# Nanobody mutations against a Myxococcaceae PRC-barrel protein

An aspartate on an acid-rich strand marks this site on the target, a PRC-barrel domain-containing protein from Myxococcaceae. Nearby lies a loop of mixed charge. The binder is a 114-residue nanobody, and each chain is numbered sequentially. All structures and binding effects here are computed, not measured.

Target: MFNPADIQKGMTTRDRDGENLGSILSVDAAGFLLEKGQFFPRDYRVSFSEVTDIDGDDVYLREDLASLPGVRPDVLAARGALPRPAPLRHDLTGALGASSGDWDG

Starting binder: QVQLVESGGGLVQVGGSLRLSCVVSGSYDTSDPMGWYRQAPGKRREMVADIRRSGRTNYAGSVKGRFTISRDNAKKTSYLQMNNVKPEDTGVYYCRLMGKTSYWGQGTQVTVSS

Predicted complex (target, then binder):
């Protein structure tokens, strides 16, 4: 349960799965605008109806990134090809396999 | 720089239990959300559980009631307790730190055998 009035400029918006979609630039009567990040071609408008939770400075959306309208096509394509595990003992101790960074970048 | 290392994966029998650990090294905000994700062969990576900034937990419907996420900030460690495992839980499990950008571990294999 959340109050839309608690959504403010500067808060972080996350998809259902916690992916950081961007910082809130402005809030109006119907929703808010996210600063352009790596997933959208422009600043991205979100309706208050898409919000499921406010937790600290994080605002969570109902849908995961792949289901949101307007996500860049190259981002959607890239999410199908995820890094594989590094199950070796070496990898368990902090192996270089951690170079796979941000999954959606 | 922040690095995440998962451990505790392996072979587990249907109905059994397994505890995964994720140790975070480097300097980070311990209030940043953390989560566990998994990927089965041929499928997209999916969220399993997360701990949000307030400490509240969130679970995928398929694991709710069977898996428990927790964290110990003094040890810089996140845990995923997997109970009553099923064949569909087989996959690579990844730890994630969700700050301004996400940091991912390399993954640990969990294989559920009958």
């Amino acid at each position: 349960m959340f109050n839309p009035a608690d959504i403010q400029k500067g808060m972080t918006t996350r998809d259902r799965d916690g992916e950081n979609l961007g910082s809130i630039l402005s809030v109006d009567a119907a929703g808010f605008l996210l600063e352009k990040g790596q997933f959208f071609p422009r600043d991205y408008r979100v309706s208050f109806s898409e919000v499921t939770d406010i937790d600290g400075d994080d605002v969570y959306l109902r849908e995961d990134l792949a289901s949101l309208p307007g996500v860049r096509p190259d981002v959607l394509a890239a999410r199908g090809a995820l890094p594989r595990p590094a199950p070796l003992r070496h990898d368990l101790t902090g192996a270089l396999g951690a170079s796979s960074g941000d999954w959606d970048g | 720089q922040v690095q995440l290392v998962e451990s505790g994966g392996g072979l587990v029998q249907v109905g059994g239990s397994l505890r995964l650990s994720c140790v975070v090294s480097g300097s980070y905000d311990t209030s940043d959300p953390m989560g566990w994700y998994r990927q089965a062969p041929g499928k997209r990576r999916e969220m399993v559980a997360d701990i949000r900034r307030s400490g509240r937990t969130n679970y995928a419907g398929s694991v709710k009631g069977r898996f428990t996420i927790s964290r110990d900030n003094a040890k810089k460690t996140s845990y995923l307790q997997m109970n009553n495992v099923k064949p569909e839980d087989t996959g690579v499990y990844y730890c994630r730190l969700m700050g301004k950008t996400s940091y991912w571990g390399q993954g640990t294999q969990v294989t559920v055998s009958s």

The binder's CDR2 faces the target's D53, D55 and D58, while CDR3 follows the target from R14 to N20. Each trial is built on and compared with the working design, the best so far. Mutated positions are always the binder's.

## P33->I

P33 in CDR1 grazes the target's R14, D58 and Y60. The P33->I variant is predicted to bind far worse than the working design. No reliable pose emerges. Such light contacts hardly explain this, so proline may matter for loop shape.

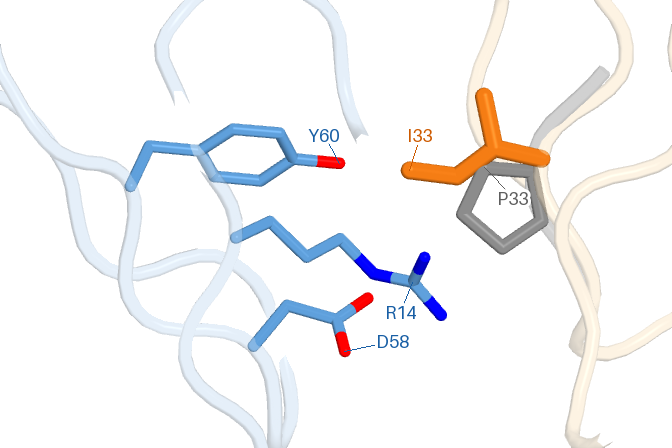
P33->I laid onto the earlier pose near R14, D58 and Y60, with the old side chain gray, the new one orange and target residues blue. Each close-up shows one of several predicted models, with close polar atoms joined by dashes; only those that persist from model to model count as bonds in the text.

## P33->L/S54->T

P33 lies lightly against the target, and S54 in CDR2 hydrogen-bonds to the target's D55 through both backbone and side chain. The computed verdict is strongly detrimental. The complex cannot be placed with confidence. Losing proline could suffice, leaving threonine's effect unknown.

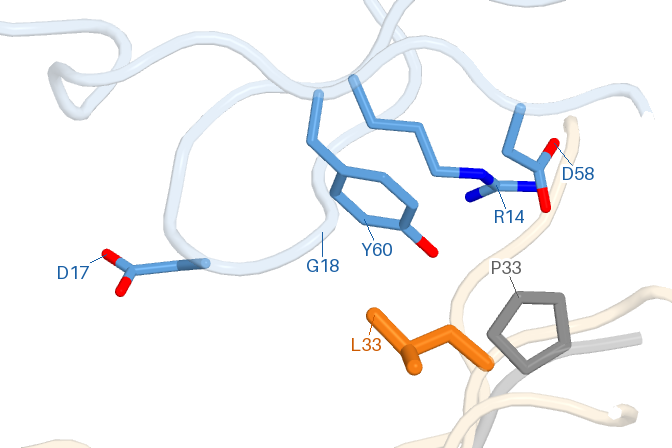
P33->L with the target's R14, D17, G18, D58 and Y60.

## R56->V

R56 in CDR2 forms salt bridges with the target's D53 and D55 and hydrogen-bonds to its I54 backbone. With R56->V in place, predicted binding is much worse. No dependable pose remains, probably because short, neutral valine can replace none of these bonds.

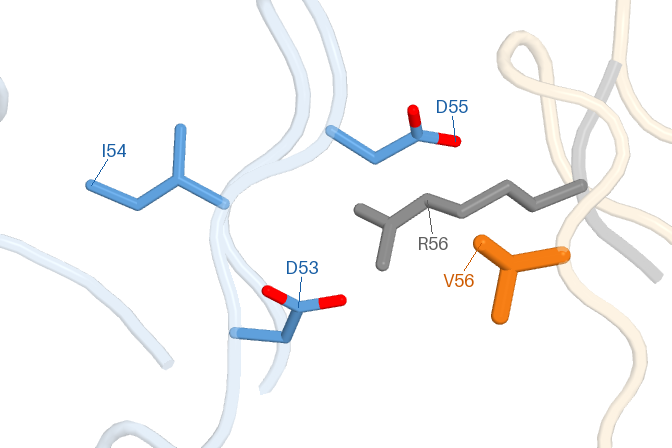
R56->V with the target's D53, I54 and D55.

## P33->T/R52->F

Alongside P33, this trial changes R52 in CDR2, which pairs with the target's D53 and packs against D55 and Y60. With both mutations, binding is expected to be far poorer. There is no convincing pose. Phenylalanine cannot form a salt bridge, but either mutation could be responsible.

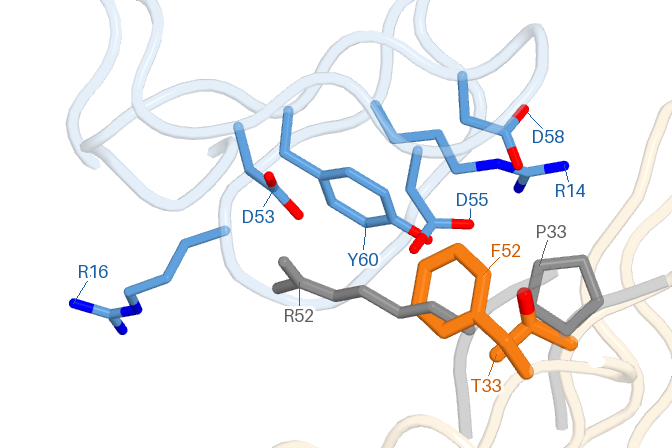
R52->F/P33->T laid onto the earlier pose near the target's R14, R16, D53, D55, D58 and Y60.

## R96->S

R96 in CDR3 makes a salt bridge with the target's E19 and a hydrogen bond to its D17 backbone. The variant's modelled grip is tighter than before. S96 has no steady contact, but the pose shifts and the binder's S102 gains a hydrogen bond to E19. Removing the long arginine may let the binder settle more favorably. R96->S joins the working design.

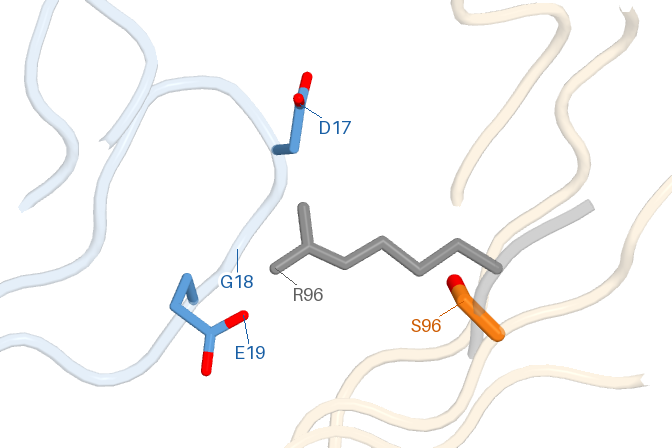
R96->S with the target's D17, G18 and E19.

## D29->P/R53->K/S96->I

D29 in CDR1 and S96 make no lasting contact. R53 bridges to the target's D58 and bonds to D55 through its backbone, but sits near the like-charged R14. With these mutations, the complex is predicted to form more readily.

P29 stays off the target, K53 brushes D58 and I96 brushes E19. The pose shifts, and the binder's D32 gains a salt bridge with R14. Its M47 packs on the target's D17 as Y37 lets go, D50 approaches that same acid, and S54 loses its backbone bond to D55. Relieving repulsion at R14 may help, though no mutation is isolated. All three are carried forward.

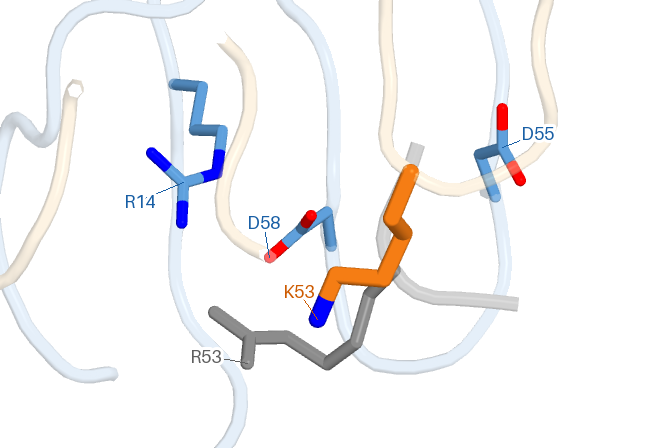
R53->K with the target's R14, D55 and D58.

## P33->E/M98->H/G99->D

P33 now packs on the target's R14. In CDR3, M98 covers the target's D17, G18 and E19, and the backbones of M98 and G99 bond to R14 and N20, respectively. In prediction, this variant falls far short of the working design. It finds no reliable pose. Adding acids near an acidic surface may compound the loss of proline.

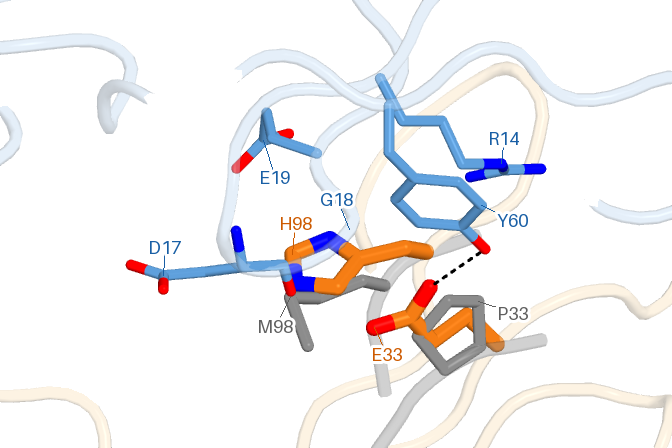
M98->H/P33->E with the target's R14, D17, G18, E19 and Y60.

## D32->W/N58->P/I96->R

D32 pairs with the target's R14, N58 in CDR2 hydrogen-bonds to its D17, and I96 brushes E19. The computed effect is severely detrimental.

W32 and P58 make no steady contact. R96 recovers its original bonds, and in the shifted pose the binder's Y37 returns to D17 while M47 and D50 leave it. K53 gains bonds to the target's D55 and D57. These gains apparently cannot offset the losses, although the blame cannot be divided.

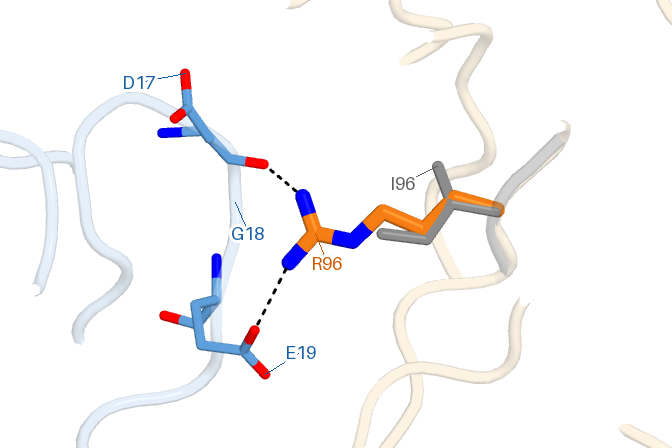
I96->R near the target's D17, G18 and E19, with the old binder laid onto the new pose.

## R52->L

R52 now bridges to both D53 and D55 of the target and packs on D55 and Y60. With leucine here, the binder is expected to bind much less well. L52 keeps the packing but loses both salt bridges. The pose shifts, giving the binder's K53 and S54 backbone bonds to D55 while pulling M47 and D50 off D17. Packing alone seems insufficient at this position.

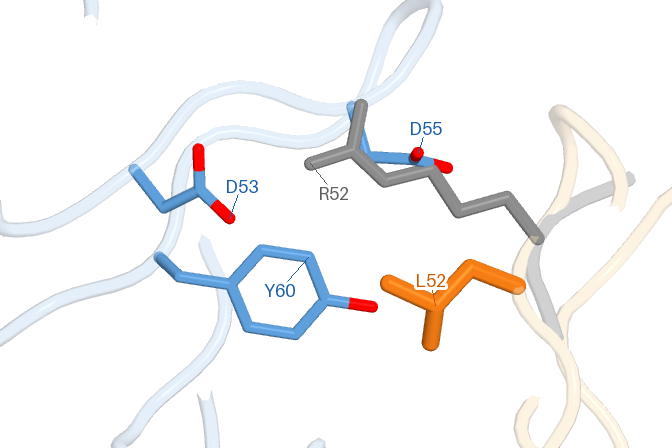
R52->L with the target's D53, D55 and Y60.

## N58->Q/K100->A

N58 hydrogen-bonds to the target's D17, while K100 in CDR3 only skims its N20 and Q38. If both are mutated, predicted binding is comparable. Q58 bonds to the target's R16 backbone instead, and A100 keeps the same faint contacts. One hydrogen bond plausibly replaces another, and the lysine seems to add little. The working design is unchanged.

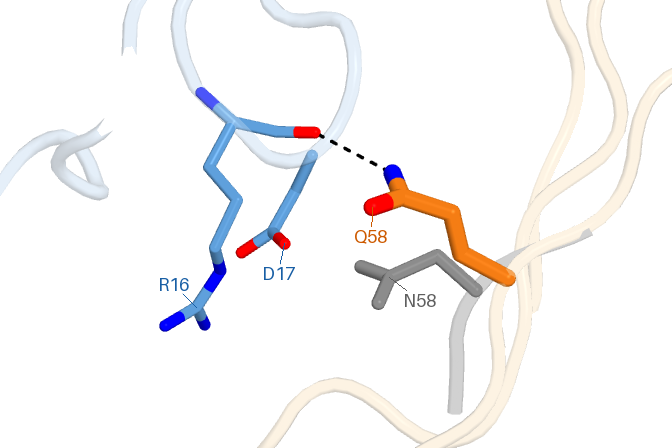
N58->Q with the target's R16 and D17.

## S54->R/G99->I/S102->I

S54 hydrogen-bonds to the target's D55, the G99 backbone to N20, and S102 to E19. The variant's computed hold is far looser than before. No trustworthy pose results. Three small residues become bulky together, so crowding and lost hydroxyl bonds are both plausible causes.

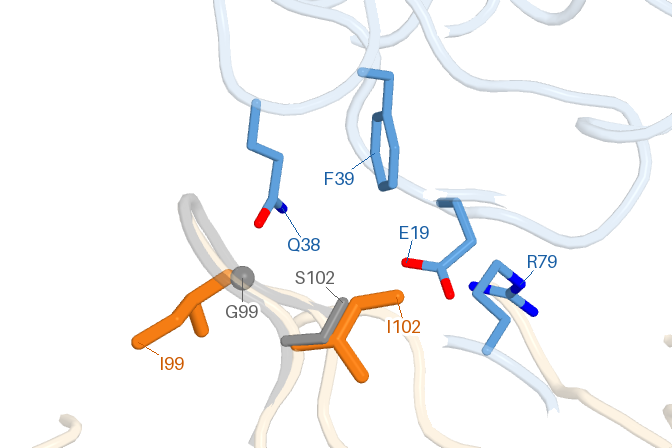
S102->I/G99->I laid onto the earlier pose near the target's E19, Q38, F39 and R79.

## P29->D/M98->F

P29 has no steady contact, whereas M98 bonds to the target's R14 and lies across D17, G18 and E19. After these mutations, the complex is expected to form less readily. D29 also stays off the target. F98 retains the backbone bond and the packing on G18 and E19 but loses D17, while the binder's P33 gains G18. Flexible methionine may fit better than a rigid ring, or P29 may steady CDR1.

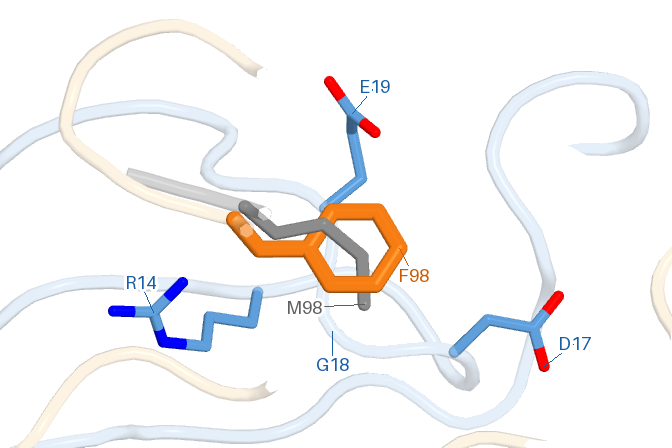
M98->F with the target's R14, D17, G18 and E19.

## P33->D/D50->E

P33 rests on the target's R14, and D50 packs against its D17 despite their like charges. The variant is predicted to underperform the working design by a wide margin. No pose is well supported. Glutamate could push negative charge closer to D17, but losing proline may be enough.

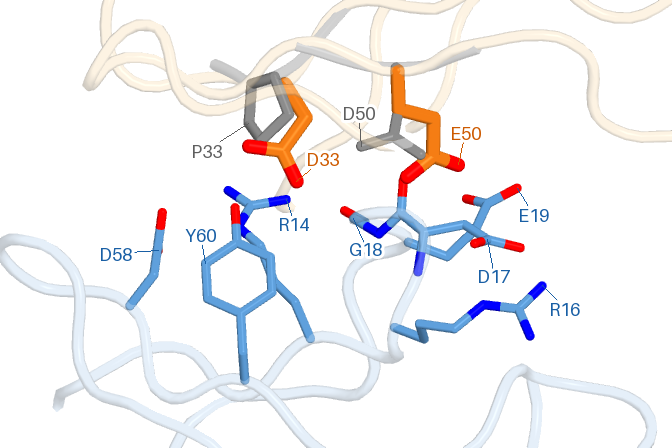
P33->D/D50->E laid onto the earlier pose near the target's R14, R16, D17, G18, E19, D58 and Y60.

## S54->D/G99->Q

S54 hydrogen-bonds to the target's D55, and the G99 backbone to its N20. The modelled verdict is detrimental. D54 now sets an acid against D55, the binder's R52 loses its salt bridge there, and Q99 only grazes N20. The binder gains packing through P33 and K53 and a backbone bond from K100 to the target's Q38. Repulsion and the lost bonds probably outweigh these gains.

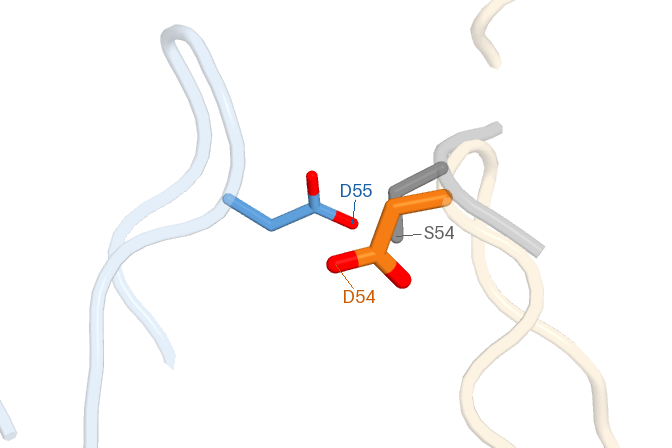
S54->D with the target's D55.

## R52->T

R52 holds the target's D53 and D55 by charge and rests against Y60. With R52->T in place, predicted binding is far weaker. No credible pose is found. Like leucine and phenylalanine, threonine lacks the positive charge that this acidic pair appears to need.

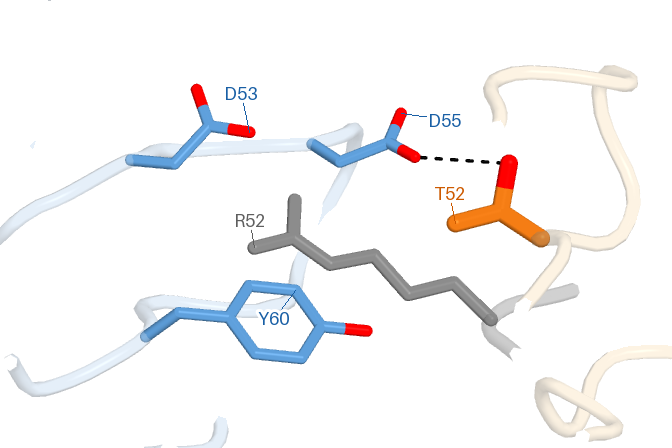
R52->T with the target's D53, D55 and Y60.

## T30->S/G99->A

T30 in CDR1 has no steady contact, and G99 bonds to the target's N20 through its backbone. With both mutations, binding is expected to be better. S30 stays off the target and A99 keeps the same bond, so the contacts do not explain the gain. Alanine might stiffen CDR3 without the bulk of earlier replacements, but neither mutation is tested alone. Both are kept.

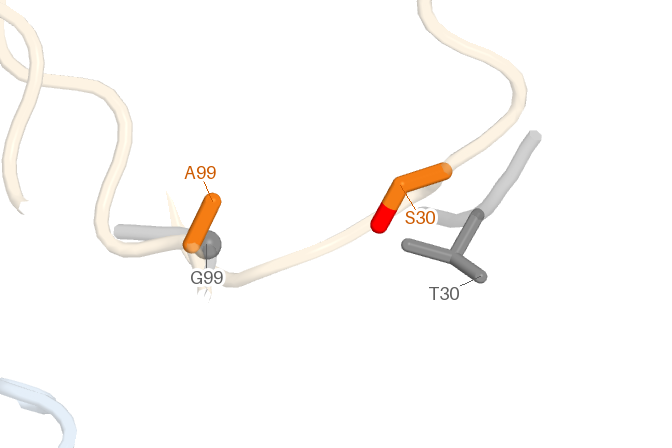
G99->A/T30->S, with no target residue close enough to be drawn.

## Overall best design

The best design carries D29->P/T30->S/R53->K/R96->I/G99->A. It is predicted to bind far better than the starting binder, with a confidently modelled interface.

Final binder: QVQLVESGGGLVQVGGSLRLSCVVSGSYPSSDPMGWYRQAPGKRREMVADIRKSGRTNYAGSVKGRFTISRDNAKKTSYLQMNNVKPEDTGVYYCILMAKTSYWGQGTQVTVSS

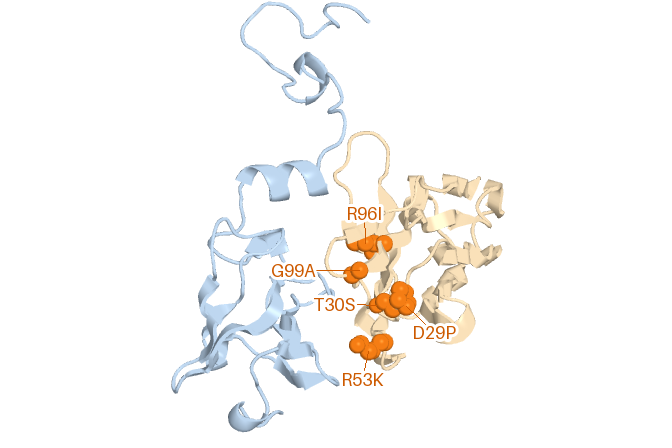
The whole final complex, with the target pale blue, the binder pale orange and side chains that differ from the start as orange spheres.

## What this target wants

The predictions favor long, positive side chains at binder positions 52 and 56, facing the target's D53 and D55. They also favor keeping proline at 33, since every variant lacking it loses a reliable pose. At 96, serine or isoleucine appears preferable to arginine, despite arginine's salt bridge.

Evidence from combined mutations supports a small hydrogen-bonding residue at 54 beside the target's D55, an acid at 32 for R14, and an amide at 58 near R16 and D17. In CDR3 it supports methionine at 98 across D17 to E19, a small residue at 99 whose backbone reaches N20, and serine at 102 for E19 and Q38. The binder's framework adds packing in the final model, with M47 on the target's D17, Q39 on L82, and R44 on G80 and L82.

The predictions argue against neutral replacements at 52 or 56 and, more tentatively, against an acid at 54 or bulk at 99.